Substitutions in a nanobody designed against a bacterial 5'-deoxynucleotidase

Target, bacterial 5'-deoxynucleotidase: MTDLQKKISFIEETDKLKGVYRRALIKCDNNRRENTAEHSWQVTLMAVVLQDYANKSIDITKVMKMLLIHDIVEIYAGDTFAFDSHAILAEQNAKELEALEKIFSFLPDEDAKMYKNLWLEFEENKTAEAKFSKAIERVAPLFQNMQNNGGSWTAYGEIPKEKVLKRNEGLKEIAPKLWEYVVEQVNIAVSRGWLI

Starting nanobody, numbered sequentially along the chain: EVQLVESGGGLVKPGGSLRLSCAASGFLLDDANVAWFRQAPGKEREFVSAIIGRDDIYYADSVKGRFTISRDNAKNSLYLQMNSLRAEDTAVYYCAAEFNIGDDSDPDDYTHYWGQGTLVTVSS

Predicted structure:
């Protein structure tokens, strides 16, 4: 197969992300469930729009690539099980690595290595680009919930504000003004009964 | 409000069978990751089995081939069929559920709910 044919095959395979559904609800579309492809699009757009709030120099093109592919393993890998079980976590990590190898093997070898490294960089969360990308990814549900009467927070009941603050604490380091906004929004959500 | 109530524990001889049930209220099991854990006296709580998402099923190595997890969405209930029971299976068995507050895979973003447990004793 030519390099072009390999790249087209990859593009065709990524179409499957449009059929992977998340729990987040799309207010303006009758509360239908968000799919992973539109999620990846929106968090990438958020990073572009909010890039000036990063307090370190970041390569925005790298951030965009990272966010476009960060959930690509969901084409093949299932949800994570978050209970403190090393056995399940090891099996899920193996499934994610298998999925990562499978999806990027559609590409020419040089491209596959580059995208695998971007995915791994996002997961390791050590570079400024990874920290900004992760922080943007993690804050997105707050924006969705604040505009949707608490959204998933109220759908599943008694969510402590401390969990939402801890989830987003990476913003303190990489985007302090966004962190201040998050703290204000969380306090508003508590006053409205959406968080406790 | 989320509530999980286990039943079906008891005393059974080695090689016997028991079926544990967990009735869920306040959420649909279909929307949660659900699991069975157990805690033997003097030991840490350990994973037994889980259903992740709609149909990803996992078992601890110690129970593979002997235990079967299942879910009945019409009754909003989780089950654990335990066959070929051994003395080592003696424990309090807990039903558990988790919900993702951020719609991602980070363990810190889940809220966890536990049942009160049901005692299984395997003894001659």
């Amino acid at each position: 197969m030519t390099d072009l044919q390999k790249k087209i095959s990859f593009i065709e395979e990524t179409d499957k992300l449009k059929g992977v559904y998340r729990r987040a609800l799309i207010k303006c579309d009758n509360n239908r469930r968000e799919n992973t492809a539109e999620h990846s699009w929106q968090v990438t757009l958020m990073a572009v729009v909010l890039q000036d709030y990063a307090n370190k120099s970041i390569d925005i093109t790298k951030v965009m690539k990272m966010l476009l592919i960060h959930d690509i393993v969901e084409i093949y890998a299932g949800d994570t099980f978050a209970f403190d079980s090393h056995a399940i976590l090891a099996e899920q990590n193996a499934k994610e690595l298998e999925a990562l190898e499978k999806i990027f093997s559609f590409l020419p070898d040089e491209d596959a290595k580059m995208y695998k490294n971007l995915w791994l960089e996002f997961e390791e969360n050590k570079t400024a680009e990874a920290k900004f990308s992760k922080a943007i990814e993690r804050v997105a549900p707050l924006f969705q919930n604040m505009q949707n009467n608490g959204g998933s927070w109220t759908a599943y009941g008694e969510i402590p504000k401390e969990k939402v603050l801890k989830r987003n604490e990476g913003l303190k380091e990489i985007a302090p003004k966004l962190w201040e906004y998050v703290v204000e929004q969380v306090n508003i959500a508590v006053s409205r009964g959406w968080l406790i | 409000e989320v509530q999980l109530v286990e039943s079906g524990g008891g005393l059974v001889k080695p090689g016997g069978s028991l079926r544990l049930s967990c009735a869920a209220s306040g959420f649909l099991l279909d929307d949660a990751n659900v699991a069975w854990f157990r805690q033997a006296p003097g030991k840490e709580r350990e994973f037994v089995s889980a259903i992740i998402g709609r149909d990803d099923i996992y078992y601890a190595d110690s129970v593979k081939g002997r235990f079967t997890i299942s879910r009945d969405n019409a009754k909003n209930s989780l089950y654990l069929q335990m066959n070929s029971l051994r003395a080592e299976d003696t424990a309090v068995y807990y039903c558990a559920a988790e919900f993702n507050i951020g719609d991602d895979s980070d363990p810190d973003d889940y809220t966890h709910y536990w049942g009160q447990g049901t005692l299984v004793t395997v003894s001659s």

All structures and binding outcomes described here were predicted by computation rather than measured.

1. The first candidate, F99→Y + S105→G in CDR3, outperformed the starting design in silico and became the incumbent. F99 had rested against target Y156; the tyrosine kept that contact, reached target R23 and I159, and hydrogen bonded to target S152. Glycine gave up the hydrogen bond from S105 to target T80, while the binder's N-terminus gained contacts with target E158. The added hydroxyl plausibly helped anchor the ring, although neither substitution was tested alone.

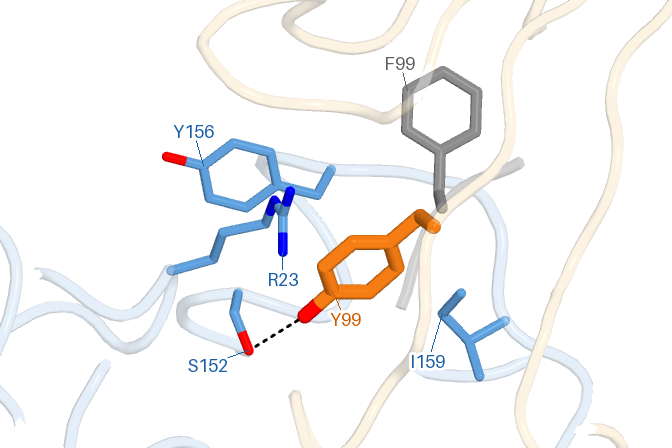
F99→Y beside target R23, S152, Y156 and I159, with the old side chain in gray, the new one in orange and target residues in blue. Throughout, dashed lines are the polar contacts of just the one model drawn; the text counts only contacts that most of the models share.

2. Y113→E, at the end of CDR3, was predicted to bind far worse than the incumbent and was discarded. The tyrosine had hydrogen bonded to the backbone of target E158. The candidate could not be placed reliably on the target, so its contacts were unknown. Replacing an aromatic ring with a negative charge near an acidic target residue was a possible cause.

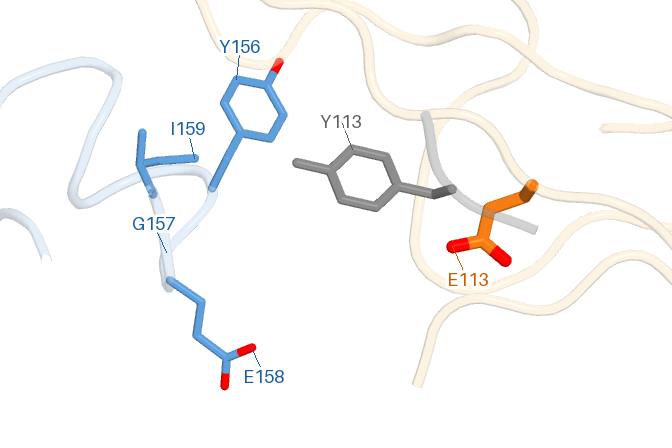
Y113→E with target Y156, G157, E158 and I159.

3. With Y99→Q + D109→L in CDR3, the modelled interface deteriorated, and the incumbent stood. Glutamine only grazed target R23 and Y156 and lacked the tyrosine's hydrogen bond to S152. Leucine lay against target I159 and K163, whereas the aspartate had formed salt bridges with target R138 and R167. The binder also shifted on the target, and the cost could not be divided between the lost ring and the lost charge.

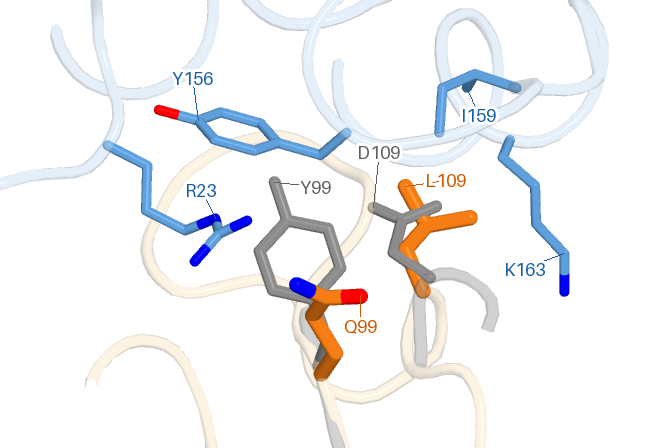
Y99→Q + D109→L near target R23, Y156, I159 and K163, with the old binder superimposed on the new pose.

4. Predicted affinity was lower for E98→Q in CDR3, which was not kept. The glutamate had lain along target F81, A82 and F83, hydrogen bonding to the backbone of A82 and F83. Glutamine retained the A82 bond and the packing against F83 but lost the rest. A carboxylate can accept hydrogen bonds through either oxygen, which probably suited this target loop better than an amide of similar size.

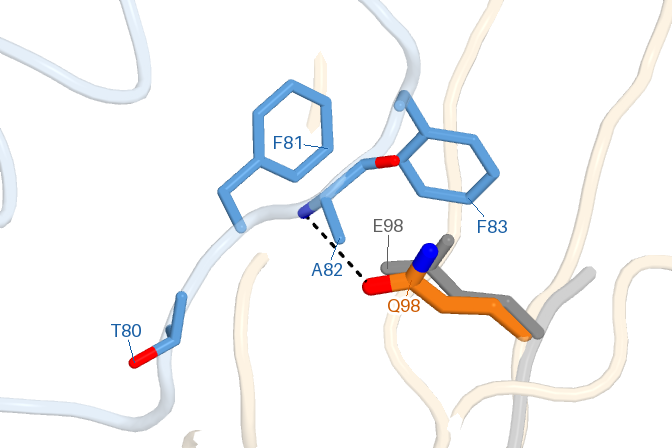
E98→Q alongside target T80, F81, A82 and F83.

5. The candidate carrying Y99→L underperformed in silico by a wide margin, so tyrosine stayed. Leucine made only glancing contact with target Y156 and lost the interactions with target R23, I159 and S152. The binder's N-terminus also lost its hydrogen bonds to target E158. Consistent with candidate 3, this suggested that the site needed the reach and flat face of an aromatic ring, and that hydrophobicity alone was insufficient.

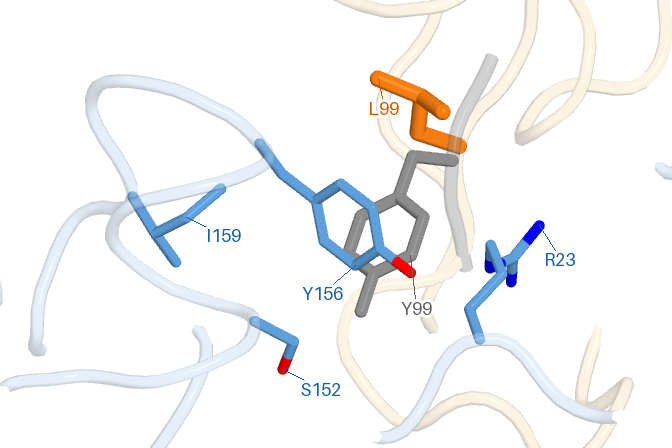
Y99→L among target R23, S152, Y156 and I159.

6. Y58→N + D103→Y, in CDR2 and CDR3 respectively, was predicted to bind worse and was set aside. The shorter asparagine lost the hydrogen bond to target K95 and found no lasting partner. Y103 lay against target R22, R23 and A24 and hydrogen bonded to S152, but gave up the aspartate's salt bridge with R23 and its bond to that residue's backbone. The new contacts apparently did not make up for the combined losses.

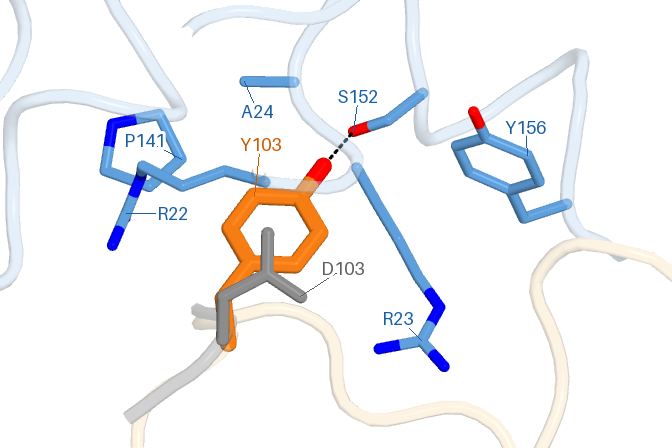
D103→Y with target R22, R23, A24, P141, S152 and Y156.

7. The modelled interface deteriorated after A97→F at the base of CDR3, and alanine was retained. Alanine had only brushed target F83, and the much larger ring did no more than brush F83 and Y156. Elsewhere, binder L28, D56 and Y113 lost contacts with target Y156, K95 and E158, respectively. The extra bulk may have disturbed the surrounding loops without finding useful packing of its own.

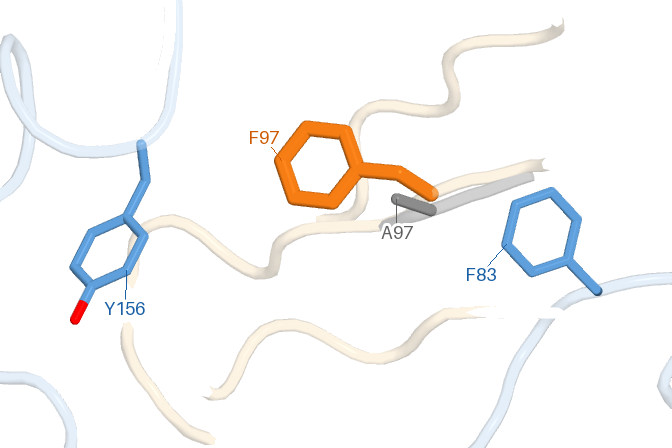
A97→F near target F83 and Y156.

8. A32→L in CDR1 gave higher predicted affinity and was carried forward. Alanine had scarcely reached target R23, whereas leucine settled against target Y156, a ring already contacted by binder L28 and Y99. Binder Y113 also gained a hydrogen bond to the backbone of Y156. Fuller burial of this target tyrosine probably outweighed the loss of the N-terminal hydrogen bonds to target E158 and the salt bridge from binder D56 to target K95.

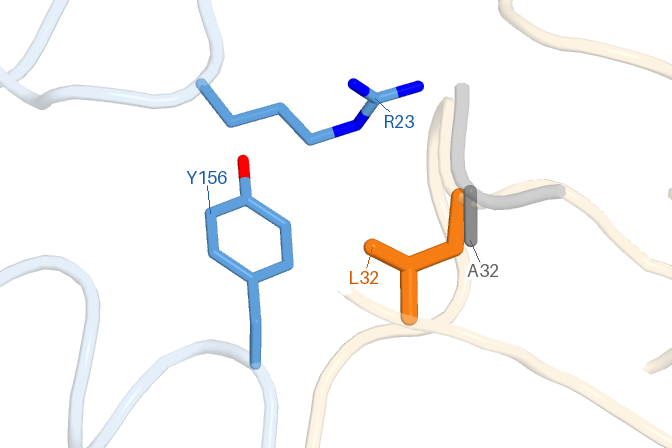
A32→L with target R23 and Y156.

9. D104→T in CDR3 underperformed the new incumbent in silico and was dropped. The aspartate had sat close to the like charge of target E137 but formed salt bridges with target R138 and R167. Threonine removed repulsion and attraction together, leaving only a faint contact with E137. The attraction to the arginines appeared to have mattered more.

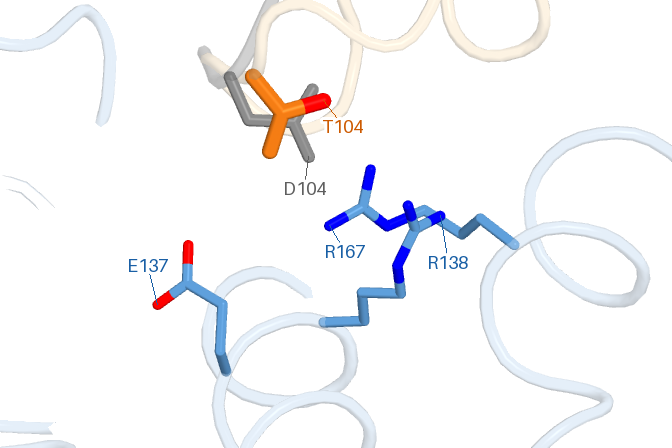
D104→T beside target E137, R138 and R167.

10. L28→I in CDR1 left predicted affinity essentially unchanged, and the incumbent kept its leucine. Both isomers packed against target A155 and Y156 and made the same main-chain hydrogen bond with A155. That bond did not involve the side chain, and the packing seemed to tolerate either branching pattern.

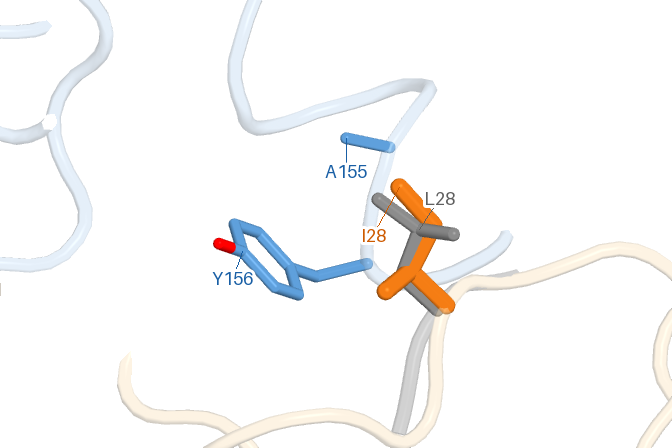
L28→I next to target A155 and Y156.

11. For D109→I, predicted affinity was much lower, and the aspartate remained. Isoleucine packed against target K163 and R167 but could not replace the salt bridges with R138 and R167. Binder CDR2 gained contacts, while binder V2 and F27 lost packing around target G157 and E158. Together with the leucine in candidate 3, this result suggested that the basic patch called for a negative charge at binder position 109.

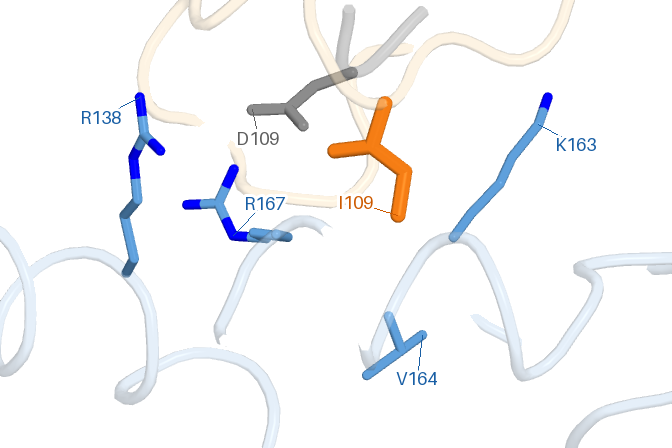
D109→I among target R138, K163, V164 and R167.

12. The modelled interface improved with D31→G + N33→S + R54→D, spanning CDR1 and CDR2, and all three entered the incumbent. G31 kept the main-chain hydrogen bond to target R23 but surrendered the salt bridge with target R33. That arginine paired instead with binder D30 and the new D54, whose predecessor had made no stable contact. Binder S33 rested against target F81, where the asparagine had bonded to the backbone of target T80. Charge reversal near target R33 was a plausible contributor, but no candidate isolated it.

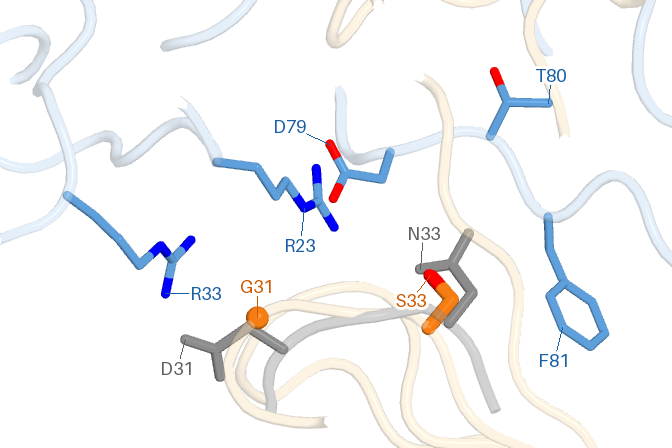
D31→G + N33→S with target R23, R33, D79, T80 and F81.

13. H112→D in CDR3 was predicted to bind worse and was not adopted. Histidine had packed against target F83; aspartate lost that contact and brought a negative charge close to target D84. Both effects probably contributed, indicating that the target's preference for acidic partners was local and did not extend to this position.

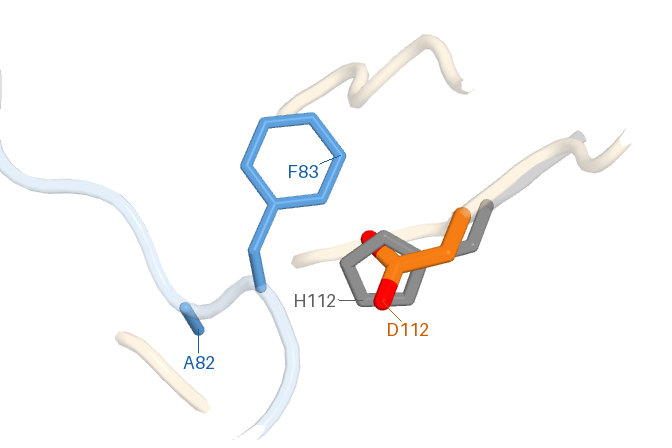
H112→D near target A82 and F83.

14. The neighbouring substitution T111→V outperformed the incumbent in silico and was carried forward. Threonine had made only marginal contact with target I159 and K163, whereas valine packed against K163. Exchanging a hydroxyl for a methyl group changed the shape very little and likely offered a better partner for the hydrocarbon stretch of the lysine side chain.

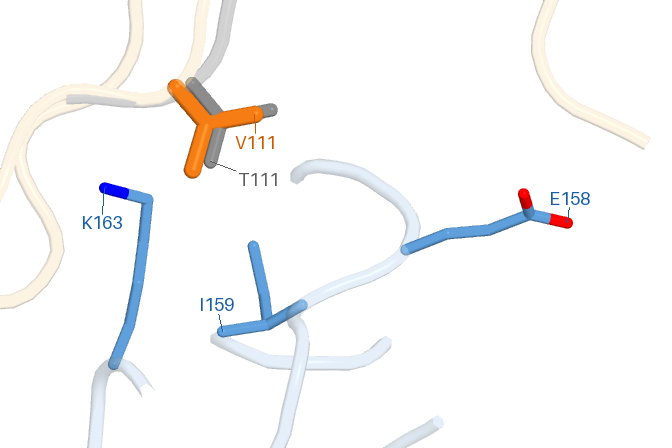
T111→V beside target E158, I159 and K163.

15. Combining S33→E + D106→Y, in CDR1 and CDR3, lowered predicted affinity, and neither was kept. Glutamate traded the serine's contact with target F81 for a salt bridge with target R23, while approaching the like charge of target D79. Tyrosine hydrogen bonded to target K134 and lay against R138, but the aspartate's salt bridge with that arginine was gone. Either the new repulsion or the lost charge pair could have outweighed the gains.

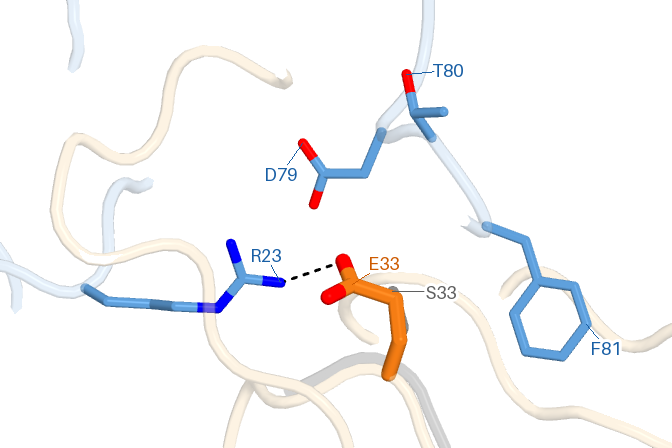
S33→E with target R23, D79, T80 and F81.

16. With F27→R + D103→M, also in CDR1 and CDR3, the modelled interface deteriorated sharply, leaving the incumbent in place. Arginine preserved the packing against target Y156 and G157 and added hydrogen bonds to the target backbone at T154 and G157. Methionine still touched target R22 but lost the aspartate's interactions with R23, and binder G102 and D104 lost their bonds to target R22 and R167. As in candidate 6, removing D103 may have loosened CDR3, although a second substitution was present on both occasions.

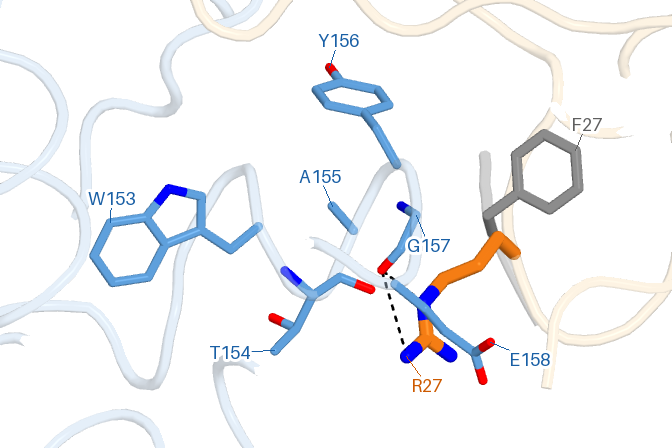
F27→R alongside the target segment from W153 to E158.

17. I52→V in CDR2 was predicted to bind about as well as the incumbent, which retained isoleucine. Valine packed against target D79 and F81 just as the longer residue had, so the extra carbon seemed to contribute little.

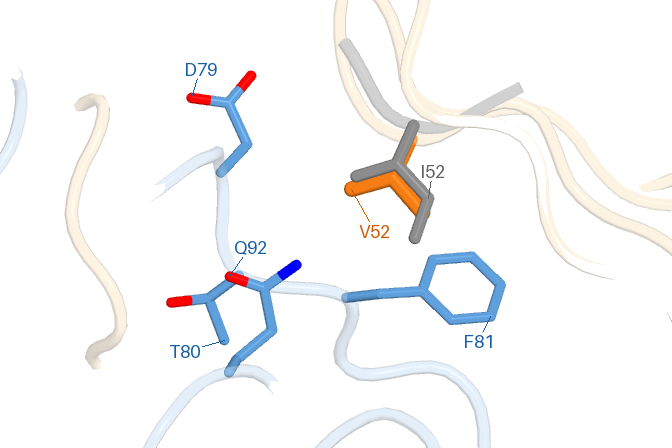
I52→V near target D79, T80, F81 and Q92.

18. G102→K in CDR3 greatly underperformed in silico and was rejected. The glycine backbone had hydrogen bonded to target R22. Lysine lost that bond and lay against target R138 and R167, placing a positive charge beside the arginines. Binder I101 also lost its packing against target V164 and R167, and binder D104 its salt bridge with R167. Repulsion and added bulk probably disrupted this whole stretch of the loop.

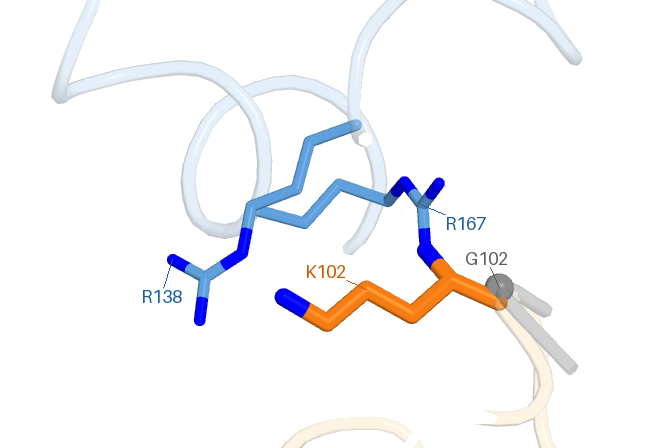
G102→K with target R138 and R167.

The best design overall was candidate 14, which carried D31→G + A32→L + N33→S + R54→D + F99→Y + S105→G + T111→V. It was predicted to bind far better than the starting nanobody, and its interface was modelled with confidence.

Final nanobody: EVQLVESGGGLVKPGGSLRLSCAASGFLLDGLSVAWFRQAPGKEREFVSAIIGDDDIYYADSVKGRFTISRDNAKNSLYLQMNSLRAEDTAVYYCAAEYNIGDDGDPDDYVHYWGQGTLVTVSS

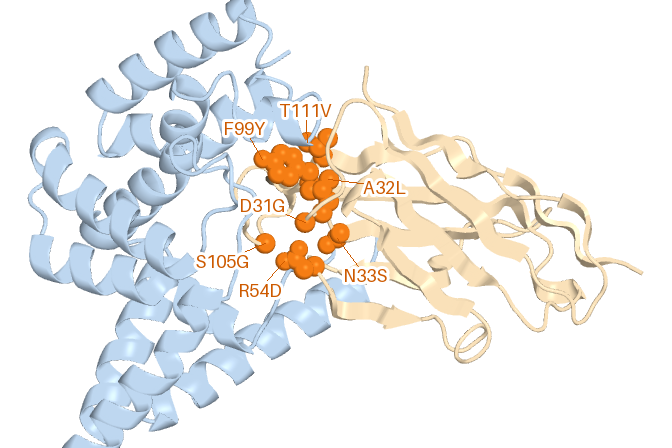
The final complex, with the target in pale blue, the binder in pale orange and side chains that differ from the start as orange spheres.

Taken together, the predictions favored acidic binder residues opposite the target's arginines. The clearest evidence was for binder D104 and D109, facing the patch formed by target R138 and R167. Support for binder D106, D103 and D54, paired with target R138, R23 and R33 respectively, came only from combined substitutions. Around target Y156, the predictions favored aromatic and aliphatic side chains: tyrosines at binder positions 99 and 113, leucine at 32, and leucine or isoleucine at 28. At the target loop from F81 to F83, they favored the carboxylate of binder E98 for backbone hydrogen bonds and the ring of H112 for packing, alongside the unchanged framework residues F37, F47 and W114. Valine was preferred to threonine at binder position 111, against target K163, and position 52 accepted isoleucine or valine.

The predictions disfavored placing like charges together, as with lysine at binder position 102 or aspartate at 112, and replacing the small A97 with a bulky ring. They also weighed against exchanging salt-bridging aspartates for neutral side chains, or the tyrosines at 99 and 113 for non-aromatic ones.